# Side-chain changes in a minibinder against a bacterial VOC family protein

The target was a bacterial VOC family protein with this sequence: MADSPLTGIAHIGLRVFELARSRAFYDQLGFEFIMGPVGPEPIALLRHPAGIELNLILNGISGDAGNMLMDAVDKHAGYTHVAFEVRDMAQTQEMLRTAGIAVTEGPIDFPGGARALFIRDPDRNVVELNQPAT

The starting minibinder had this sequence: MLSVEEKLEKLEEYYENGVTPEDVAEVVDIAEQLAEQLDISDEDQENINEVLANFKRLPPEDKKIIIGYFLVVFYEAEGEDAEEVYNRFFPRR

Structure prediction before any mutation:
Amino acid sequence: MADSPLTGIAHIGLRVFELARSRAFYDQLGFEFIMGPVGPEPIALLRHPAGIELNLILNGISGDAGNMLMDAVDKHAGYTHVAFEVRDMAQTQEMLRTAGIAVTEGPIDFPGGARALFIRDPDRNVVELNQPAT
Amino acid sequence: MLSVEEKLEKLEEYYENGVTPEDVAEVVDIAEQLAEQLDISDEDQENINEVLANFKRLPPEDKKIIIGYFLVVFYEAEGEDAEEVYNRFFPRR
């Protein structure tokens, strides 16, 4: 890949059904509530000390309405998950256990030495926690 | 005793010029006073209080964003147009 103007990820936009429970979930992963709700959607801004910015978008259908991508029997096109890097899988599993967050798949060892596990946020969005190869 | 308008003007100055560590107490005090004086929702009050609790330790770029957020909430409570106020403090680009 030569000569791309891209320099990184600016932020992740995530539509959620309810602010309070999504904030509580991402707080357990170390995200900090910065501000909101604000603006036309509206959004709330979360930031992680590792430099990750997450915009919770609050204009979704609330309540029991399903997550179109995750709940439908048929597979729909779309981004399926986000992967956050972690430094240590054992520490990650202990953090999740302490927070009461169920691991839905893994840990899995990948060719090349990376390890990952998968969890669900309150709206069933998939979050991967990935320890890169050492 | 600053008026509501004078408090909003001070927040705009802090938004434009930045907040030094010495300014933090005044910014928090002004924001708290405006939140009590203006007719803002219980939800907005709760969120503003939580943001203020962390305000001091945040970096300058976050402080600017937060003051912009306060100004949007407070000017909307004063009857300003929501889209116009938002675009003023969160301009596109």
């Amino acid at each position: 890949m030569a000569d791309s103007p891209l320099t990184g990820i600016a932020h992740i936009g995530l539509r959620v059904f309810e602010l309070a429970r999504s904030r509580a979930f991402y707080d357990q992963l170390g995200f900090e509530f910065i501000m909101g709700p604000v603006g036309p959607e509206p959004i709330a801004l979360l930031r992680h000390p590792a430099g990750i910015e997450l915009n919770l978008i609050l204009n979704g259908i609330s309540g029991d309405a399903g997550n179109m991508l995750m709940d439908a029997v048929d597979k729909h096109a779309g981004y399926t998950h986000v992967a956050f890097e972690v430094r240590d899988m054992a520490q990650t599993q202990e953090m999740l256990r302490t927070a009461g967050i169920a691991v839905t798949e893994g840990p899995i060892d990948f060719p090349g030495g990376a390890r990952a596990l998968f969890i669900r946020d309150p709206d069933r969005n998939v979050v991967e926690l990935n320890q890169p190869a050492t | 005793m600053l008026s509501v308008e004078e408090k909003l003007e001070k927040l705009e100055e802090y938004y434009e010029n930045g907040v030094t560590p010495e300014d933090v107490a005044e910014v928090v005090d002004i924001a708290e006073q405006l939140a009590e004086q203006l007719d803002i929702s219980d939800e907005d009050q709760e969120n503003i209080n939580e943001v203020l609790a962390n305000f001091k330790r945040l970096p300058p770029e976050d402080k600017k964003i937060i003051i912009g957020y306060f100004l949007v909430v407070f000017y909307e409570a004063e009857g300003e147009d929501a889209e116009e106020v938002y675009n003023r403090f969160f301009p596109r680009r």

Every structure and every effect on binding described here was computed, not measured.

1. The first variant combined E36A and A82Y and was expected to be a stronger binder than the starting design. In binder helix 5, Ala82 had made no lasting contact, whereas Tyr82 lay against the target's Gly39 and hydrogen-bonded to its backbone. Position 36, in helix 2, had no steady partner on the target before or after. The longer reach at 82 was therefore the likelier cause, though neither change was tested alone. This variant became the incumbent.

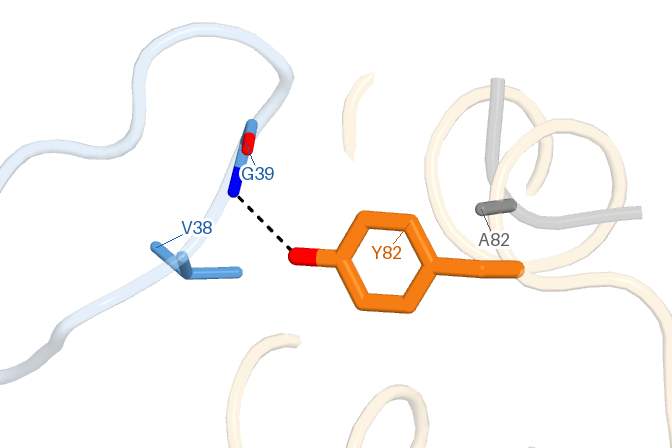
A82Y, with the old side chain in gray, the new one in orange, and target Val38 and Gly39 in blue. In every panel, a dashed line is a polar contact in that particular model; the text goes by what most predictions agree on, which may be fewer bonds.

2. V51A together with Y86W was predicted to be very harmful, and the incumbent stayed. Val51 in binder helix 3 had rested on target Phe33 and Ile34, while Tyr86 in helix 5 had covered the target loop from Val38 to Pro40. The variant could not be placed reliably on the target. Alanine may have left a gap, or tryptophan may have crowded the loop.

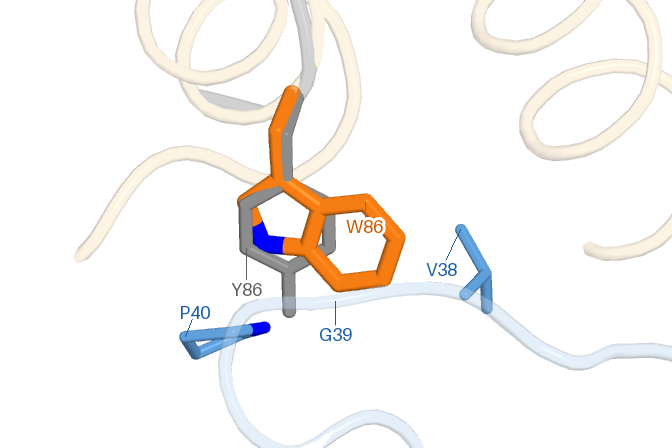
Y86W near target Val38, Gly39 and Pro40, with the variant laid onto the earlier design's pose.

3. L58R, in a binder loop, was computed to be highly favorable. Leu58 had simply leaned on target Ile34. Arg58 kept that contact while adding a salt bridge to target Glu32 and a hydrogen bond to the backbone of Phe33, and binder Ile66 picked up target Met35. Arginine probably suited this strand because its hydrocarbon stem could stand in for leucine while its charged tip reached polar partners. The change was carried forward.

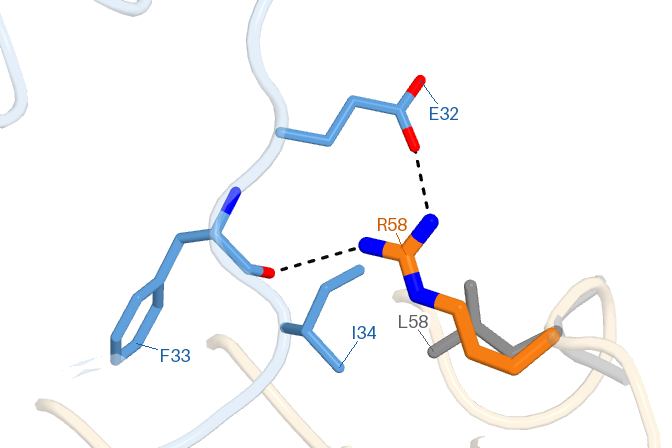
L58R beside target Glu32, Phe33 and Ile34.

4. With Y69K and F90H, the design was expected to be a much weaker binder than the incumbent. Tyr69 in binder helix 4 had nestled against target Met35, Gly36 and Val38 and hydrogen-bonded to the Gly36 backbone. Phe90, in a binder loop, had also touched Met35. No dependable arrangement of the complex emerged, plausibly because more polar side chains made poor partners for this largely nonpolar patch. Both changes were dropped.

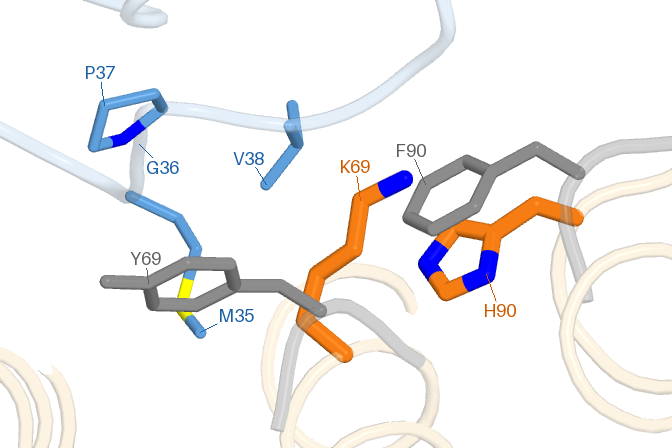
Y69K and F90H with target Met35, Gly36, Pro37 and Val38.

5. The pairing of D62Q and Y69H, both in helix 4, was computed to be strongly unfavorable and was not kept. His69 preserved the tyrosine's contacts, hydrogen bond included. Gln62 still touched target Ile34 but gave up the aspartate's packing and salt bridge with target Arg47. Binder Arg58 also lost its bond to the target backbone, and contacts around target Met35 shifted. The missing charge offered one explanation, but the smaller ring at 69 could have contributed.

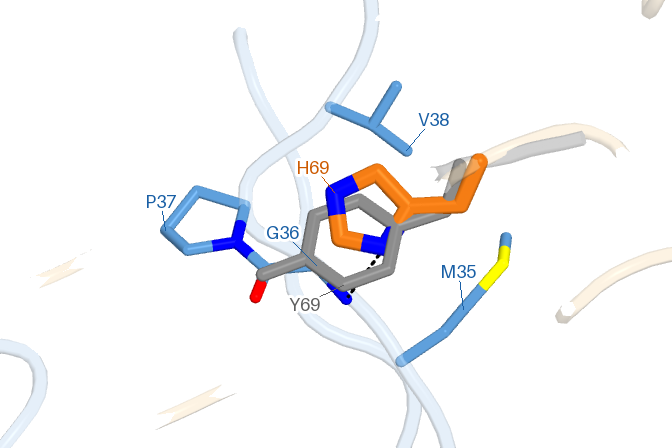
Y69H against the target stretch from Met35 to Val38.

6. V72A and F90L were together predicted to be harmless, but brought no gain, so the incumbent stood. In helix 4, Ala72 only grazed target Val38, which valine had contacted properly, while Leu90 met Val38 in place of the phenylalanine's partner, Met35. Binder Arg92 formed a salt bridge with target Glu53 but also approached the like-charged Arg47. These gains and losses may have cancelled.

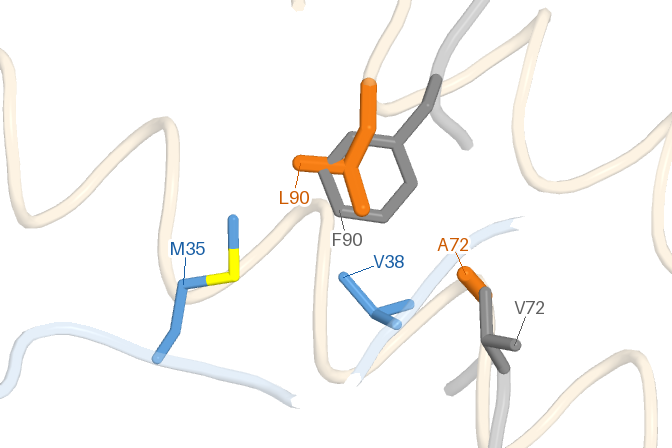
F90L and V72A near target Met35 and Val38.

7. E5R with Y82L was predicted to be helpful. Leu82 lacked the tyrosine's hydrogen bond to target Gly39 but lay against both Gly39 and Pro40, suggesting that nonpolar fit mattered more here than that bond. Binder Ile65 also replaced Ile66 against target Met35. Position 5, in helix 1, made no persistent target contact in either form, although an effect of its charge reversal could not be excluded. Both changes entered the incumbent.

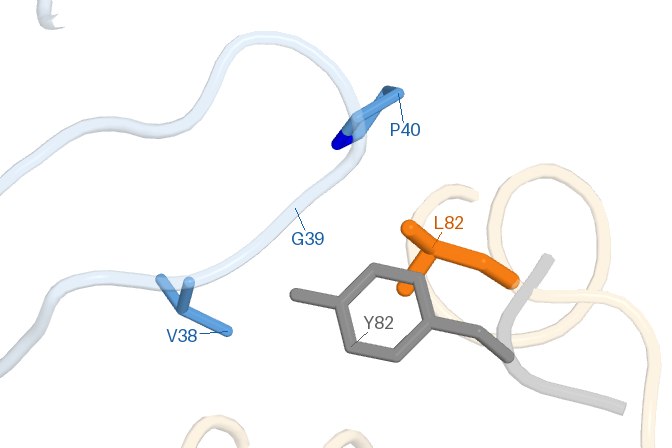
Y82L beside target Val38, Gly39 and Pro40.

8. The variant carrying D62K and Y69N was expected to be a far weaker binder and was set aside. Lys62 reached target Leu45 and paired with Glu53, but it put a positive charge beside target Arg47, where aspartate had formed a salt bridge. Asn69 retained the hydrogen bond to target Gly36 without packing against that residue. Charge repulsion and the loss of the broad aromatic ring were both plausible costs.

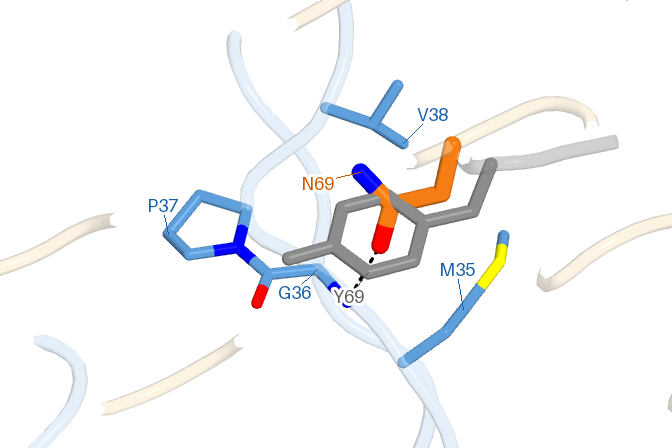
Y69N with target Met35, Gly36, Pro37 and Val38.

9. R57Y plus Y86V was computed to be very unfavorable, and neither was retained. Arg57 in binder helix 3 had formed a salt bridge with target Glu32, whereas Tyr57 found no steady partner. Val86 still met target Gly39 and Pro40 but fell short of Val38, and binder Asp62, Ile65 and Leu82 each lost some packing. Either the lost charge pair or the thinner cover over the target loop could have been responsible.

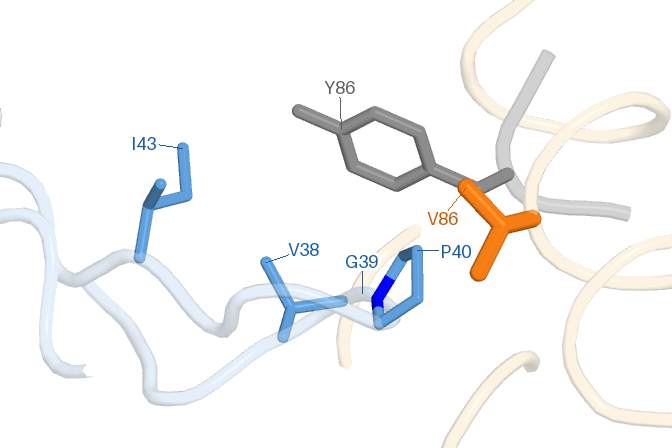
Y86V near target Val38, Gly39, Pro40 and Ile43.

10. I40L was computed to be neutral. Neither isoleucine nor leucine at this binder loop position made a sustained contact with the target, so exchanging such similar side chains presumably left the interface undisturbed. The incumbent kept Ile40.

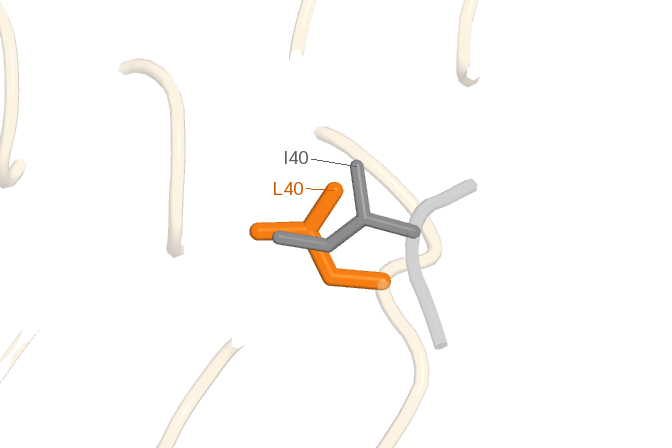
I40L in the binder, with no target residue close enough to be drawn.

11. E50D, in helix 3, was predicted to be harmful. Like the glutamate, Asp50 formed a salt bridge with target Arg23 and rested against target Phe33, so the contacts did not explain the result. A side chain shorter by one methylene may have reached the same partners with poorer geometry. Glu50 stayed.

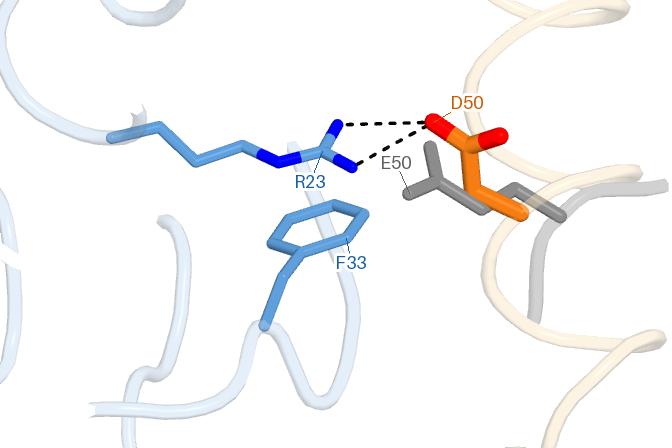
E50D with target Arg23 and Phe33.

12. Y69K on its own was expected to give a much weaker binder. Lys69 still touched target Met35 and Val38 but lost both the packing and the hydrogen bond at Gly36. Nearby, binder Ile65 and Phe90 came away from Met35, and Tyr86 from Val38. New contacts from binder Asn47 and Phe70 evidently did not compensate. This single change suggested that Tyr69, which was retained, both gripped the target and supported the packing around it.

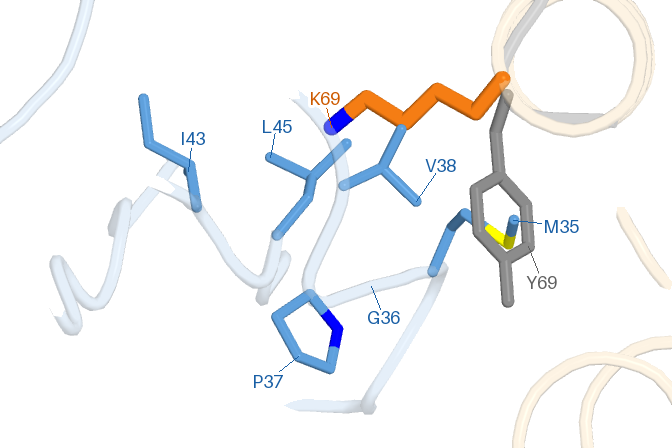
Y69K among target Met35 to Val38, Ile43 and Leu45.

13. I65F, in helix 4, was predicted to be harmless but no improvement. Phe65 kept the isoleucine's contact with target Leu45 and lost the one with Met35. Binder Ile66 took up contact with Met35, and binder Glu61 gained a salt bridge to target Arg47. The neighbors seemed able to adjust to a larger hydrophobic side chain, and the incumbent was unchanged.

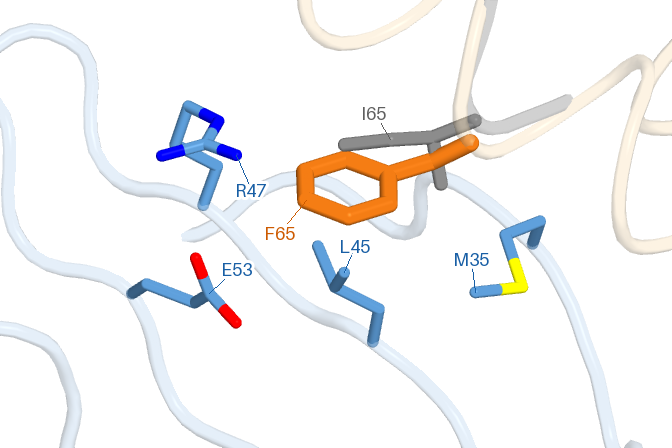
I65F near target Met35, Leu45, Arg47 and Glu53.

14. Combining R58M with D62S was computed to be strongly unfavorable. Met58 lay against target Glu32 and Ile34 but could supply neither the arginine's salt bridge nor its backbone hydrogen bond. Ser62 held target Arg47 by a hydrogen bond in place of a salt bridge, and binder Tyr69 lost its bond to target Gly36. Binder Glu61 paired with Arg47, apparently without making up the difference. The cost could not be divided between the changes, and both were discarded.

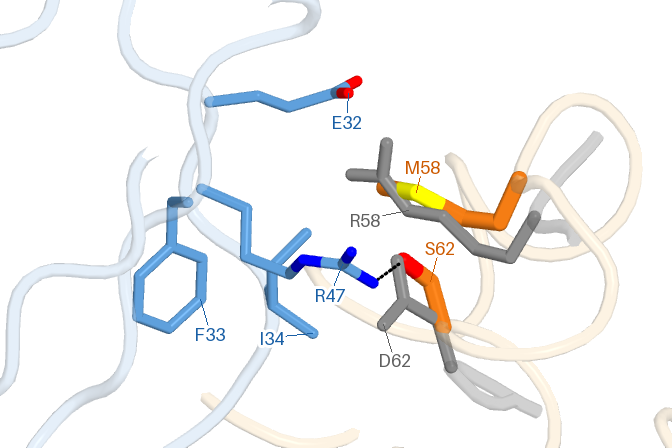
R58M and D62S with target Glu32, Phe33, Ile34 and Arg47.

15. The charge reversal R58E was predicted to be very harmful. The variant had no trustworthy placement on the target, so its contacts were unknown. In the incumbent's arrangement, glutamate would have faced the negative charge of target Glu32 and could not have donated arginine's hydrogen bond to the Phe33 backbone, a likely reason for the result. Arg58 remained.

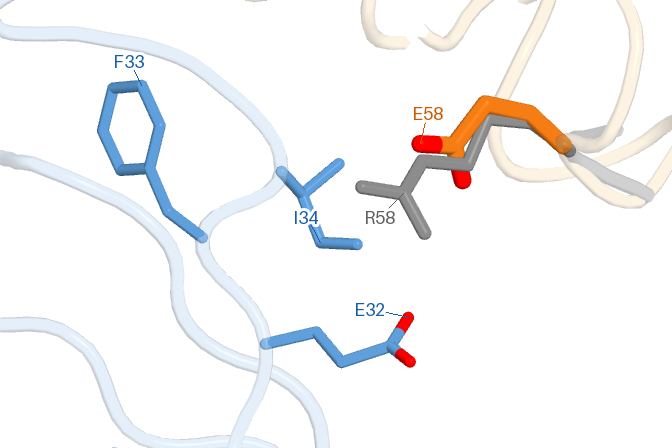
R58E near target Glu32, Phe33 and Ile34, with the variant overlaid on the earlier design's pose.

16. N47D, accompanied by the reversion R58L, was expected to yield a far weaker binder and was rejected. Asn47 in helix 3 had only brushed target Gly36 and Pro37, while Arg58 had engaged the target strand from Glu32 to Ile34. The new complex could not be modelled with confidence. Losing arginine probably hurt, but earlier designs had docked with Leu58, so the new charge at 47 may have added to the damage.

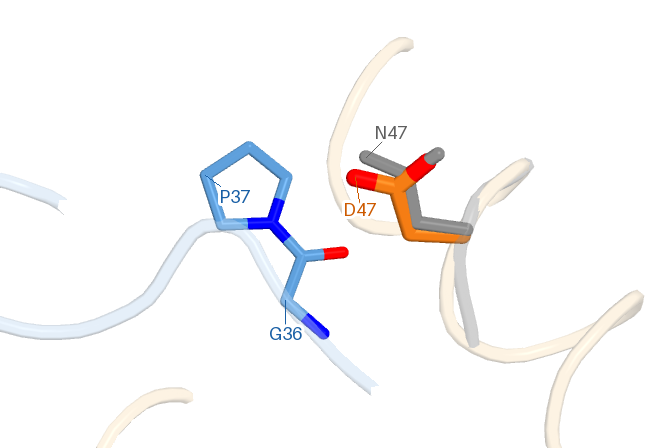
N47D near target Gly36 and Pro37, with the variant superimposed on the earlier design's pose.

17. V51A alone was computed to be unfavorable. In the incumbent, Val51 sat against target Phe33 and Met35, whereas Ala51 made only glancing contact with Phe33 and Ile34. Binder Asn47 gained packing against target Gly36, but alanine appeared too small to fill the hydrophobic space that valine had occupied. Val51 was kept.

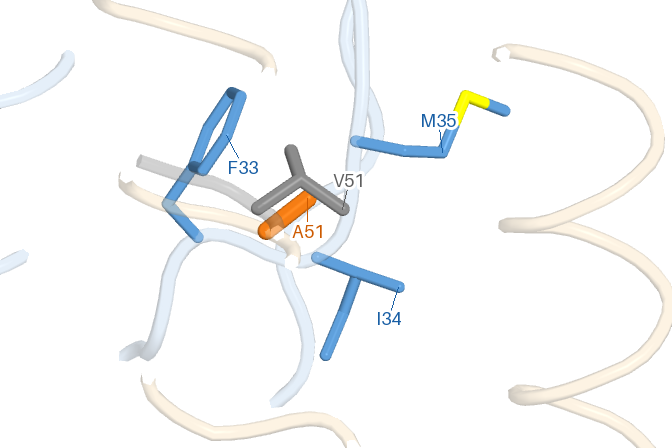
V51A beside target Phe33, Ile34 and Met35.

18. L82M was predicted to be neither helpful nor harmful. Methionine covered target Gly39 and Pro40 as leucine had, consistent with a site that accepted different nonpolar side chains of sufficient reach. The incumbent retained Leu82.

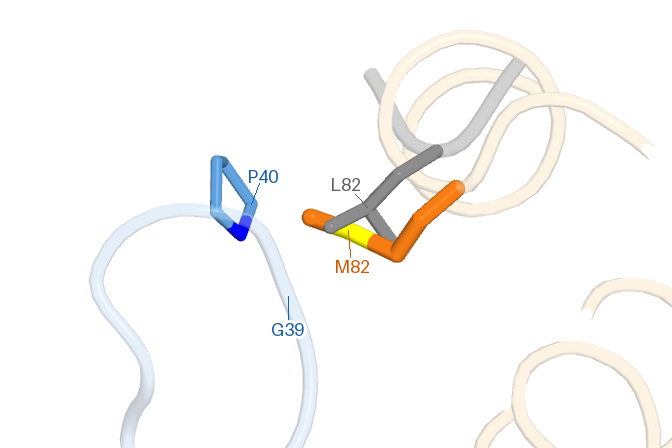
L82M with target Gly39 and Pro40.

The best design overall was variant 7, which differed from the start by E5R, E36A, L58R and A82L. Its interface was modelled with confidence, and it was expected to be a much stronger binder than the starting design.

Its sequence was: MLSVREKLEKLEEYYENGVTPEDVAEVVDIAEQLAAQLDISDEDQENINEVLANFKRRPPEDKKIIIGYFLVVFYEAEGEDLEEVYNRFFPRR

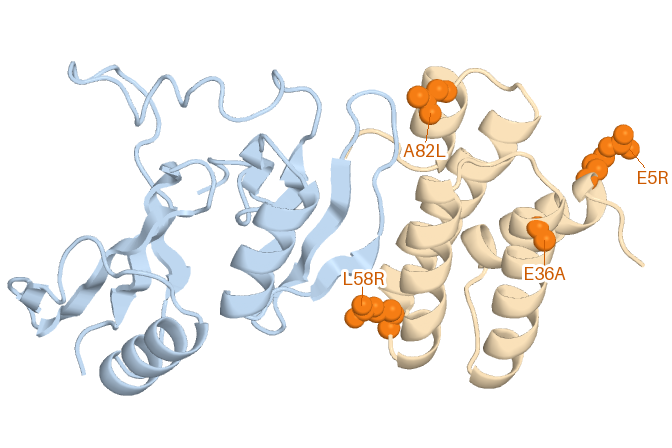
The whole final complex, with the target in pale blue, the binder in pale orange, and side chains that differ from the start as orange spheres.

The predictions favored a binder that covered the target's largely nonpolar stretch from Phe33 to Pro40 and matched the charges beside it. Single changes gave the firmest guidance. They favored arginine at binder position 58, to engage target Glu32 and the Phe33 backbone, and tyrosine at 69, to lie across Met35, Gly36 and Val38 and bond to the backbone there. They also favored valine over alanine at 51, against target Phe33 and Met35, and glutamate over aspartate at 50, opposite target Arg23.

Paired changes pointed, less certainly, to binder Asp62 opposite target Arg47, binder Arg57 opposite target Glu32, and binder Tyr86 over the target loop from Val38 to Pro40. Leucine and methionine served about equally at binder position 82, and positions 40, 65, 72 and 90 tolerated the nonpolar replacements tried. On these predictions, the changes to avoid were those that placed like charges beside target Glu32 or Arg47, removed the salt bridges to them, shortened binder side chains 50 or 51, or gave up the tyrosines at 69 and 86.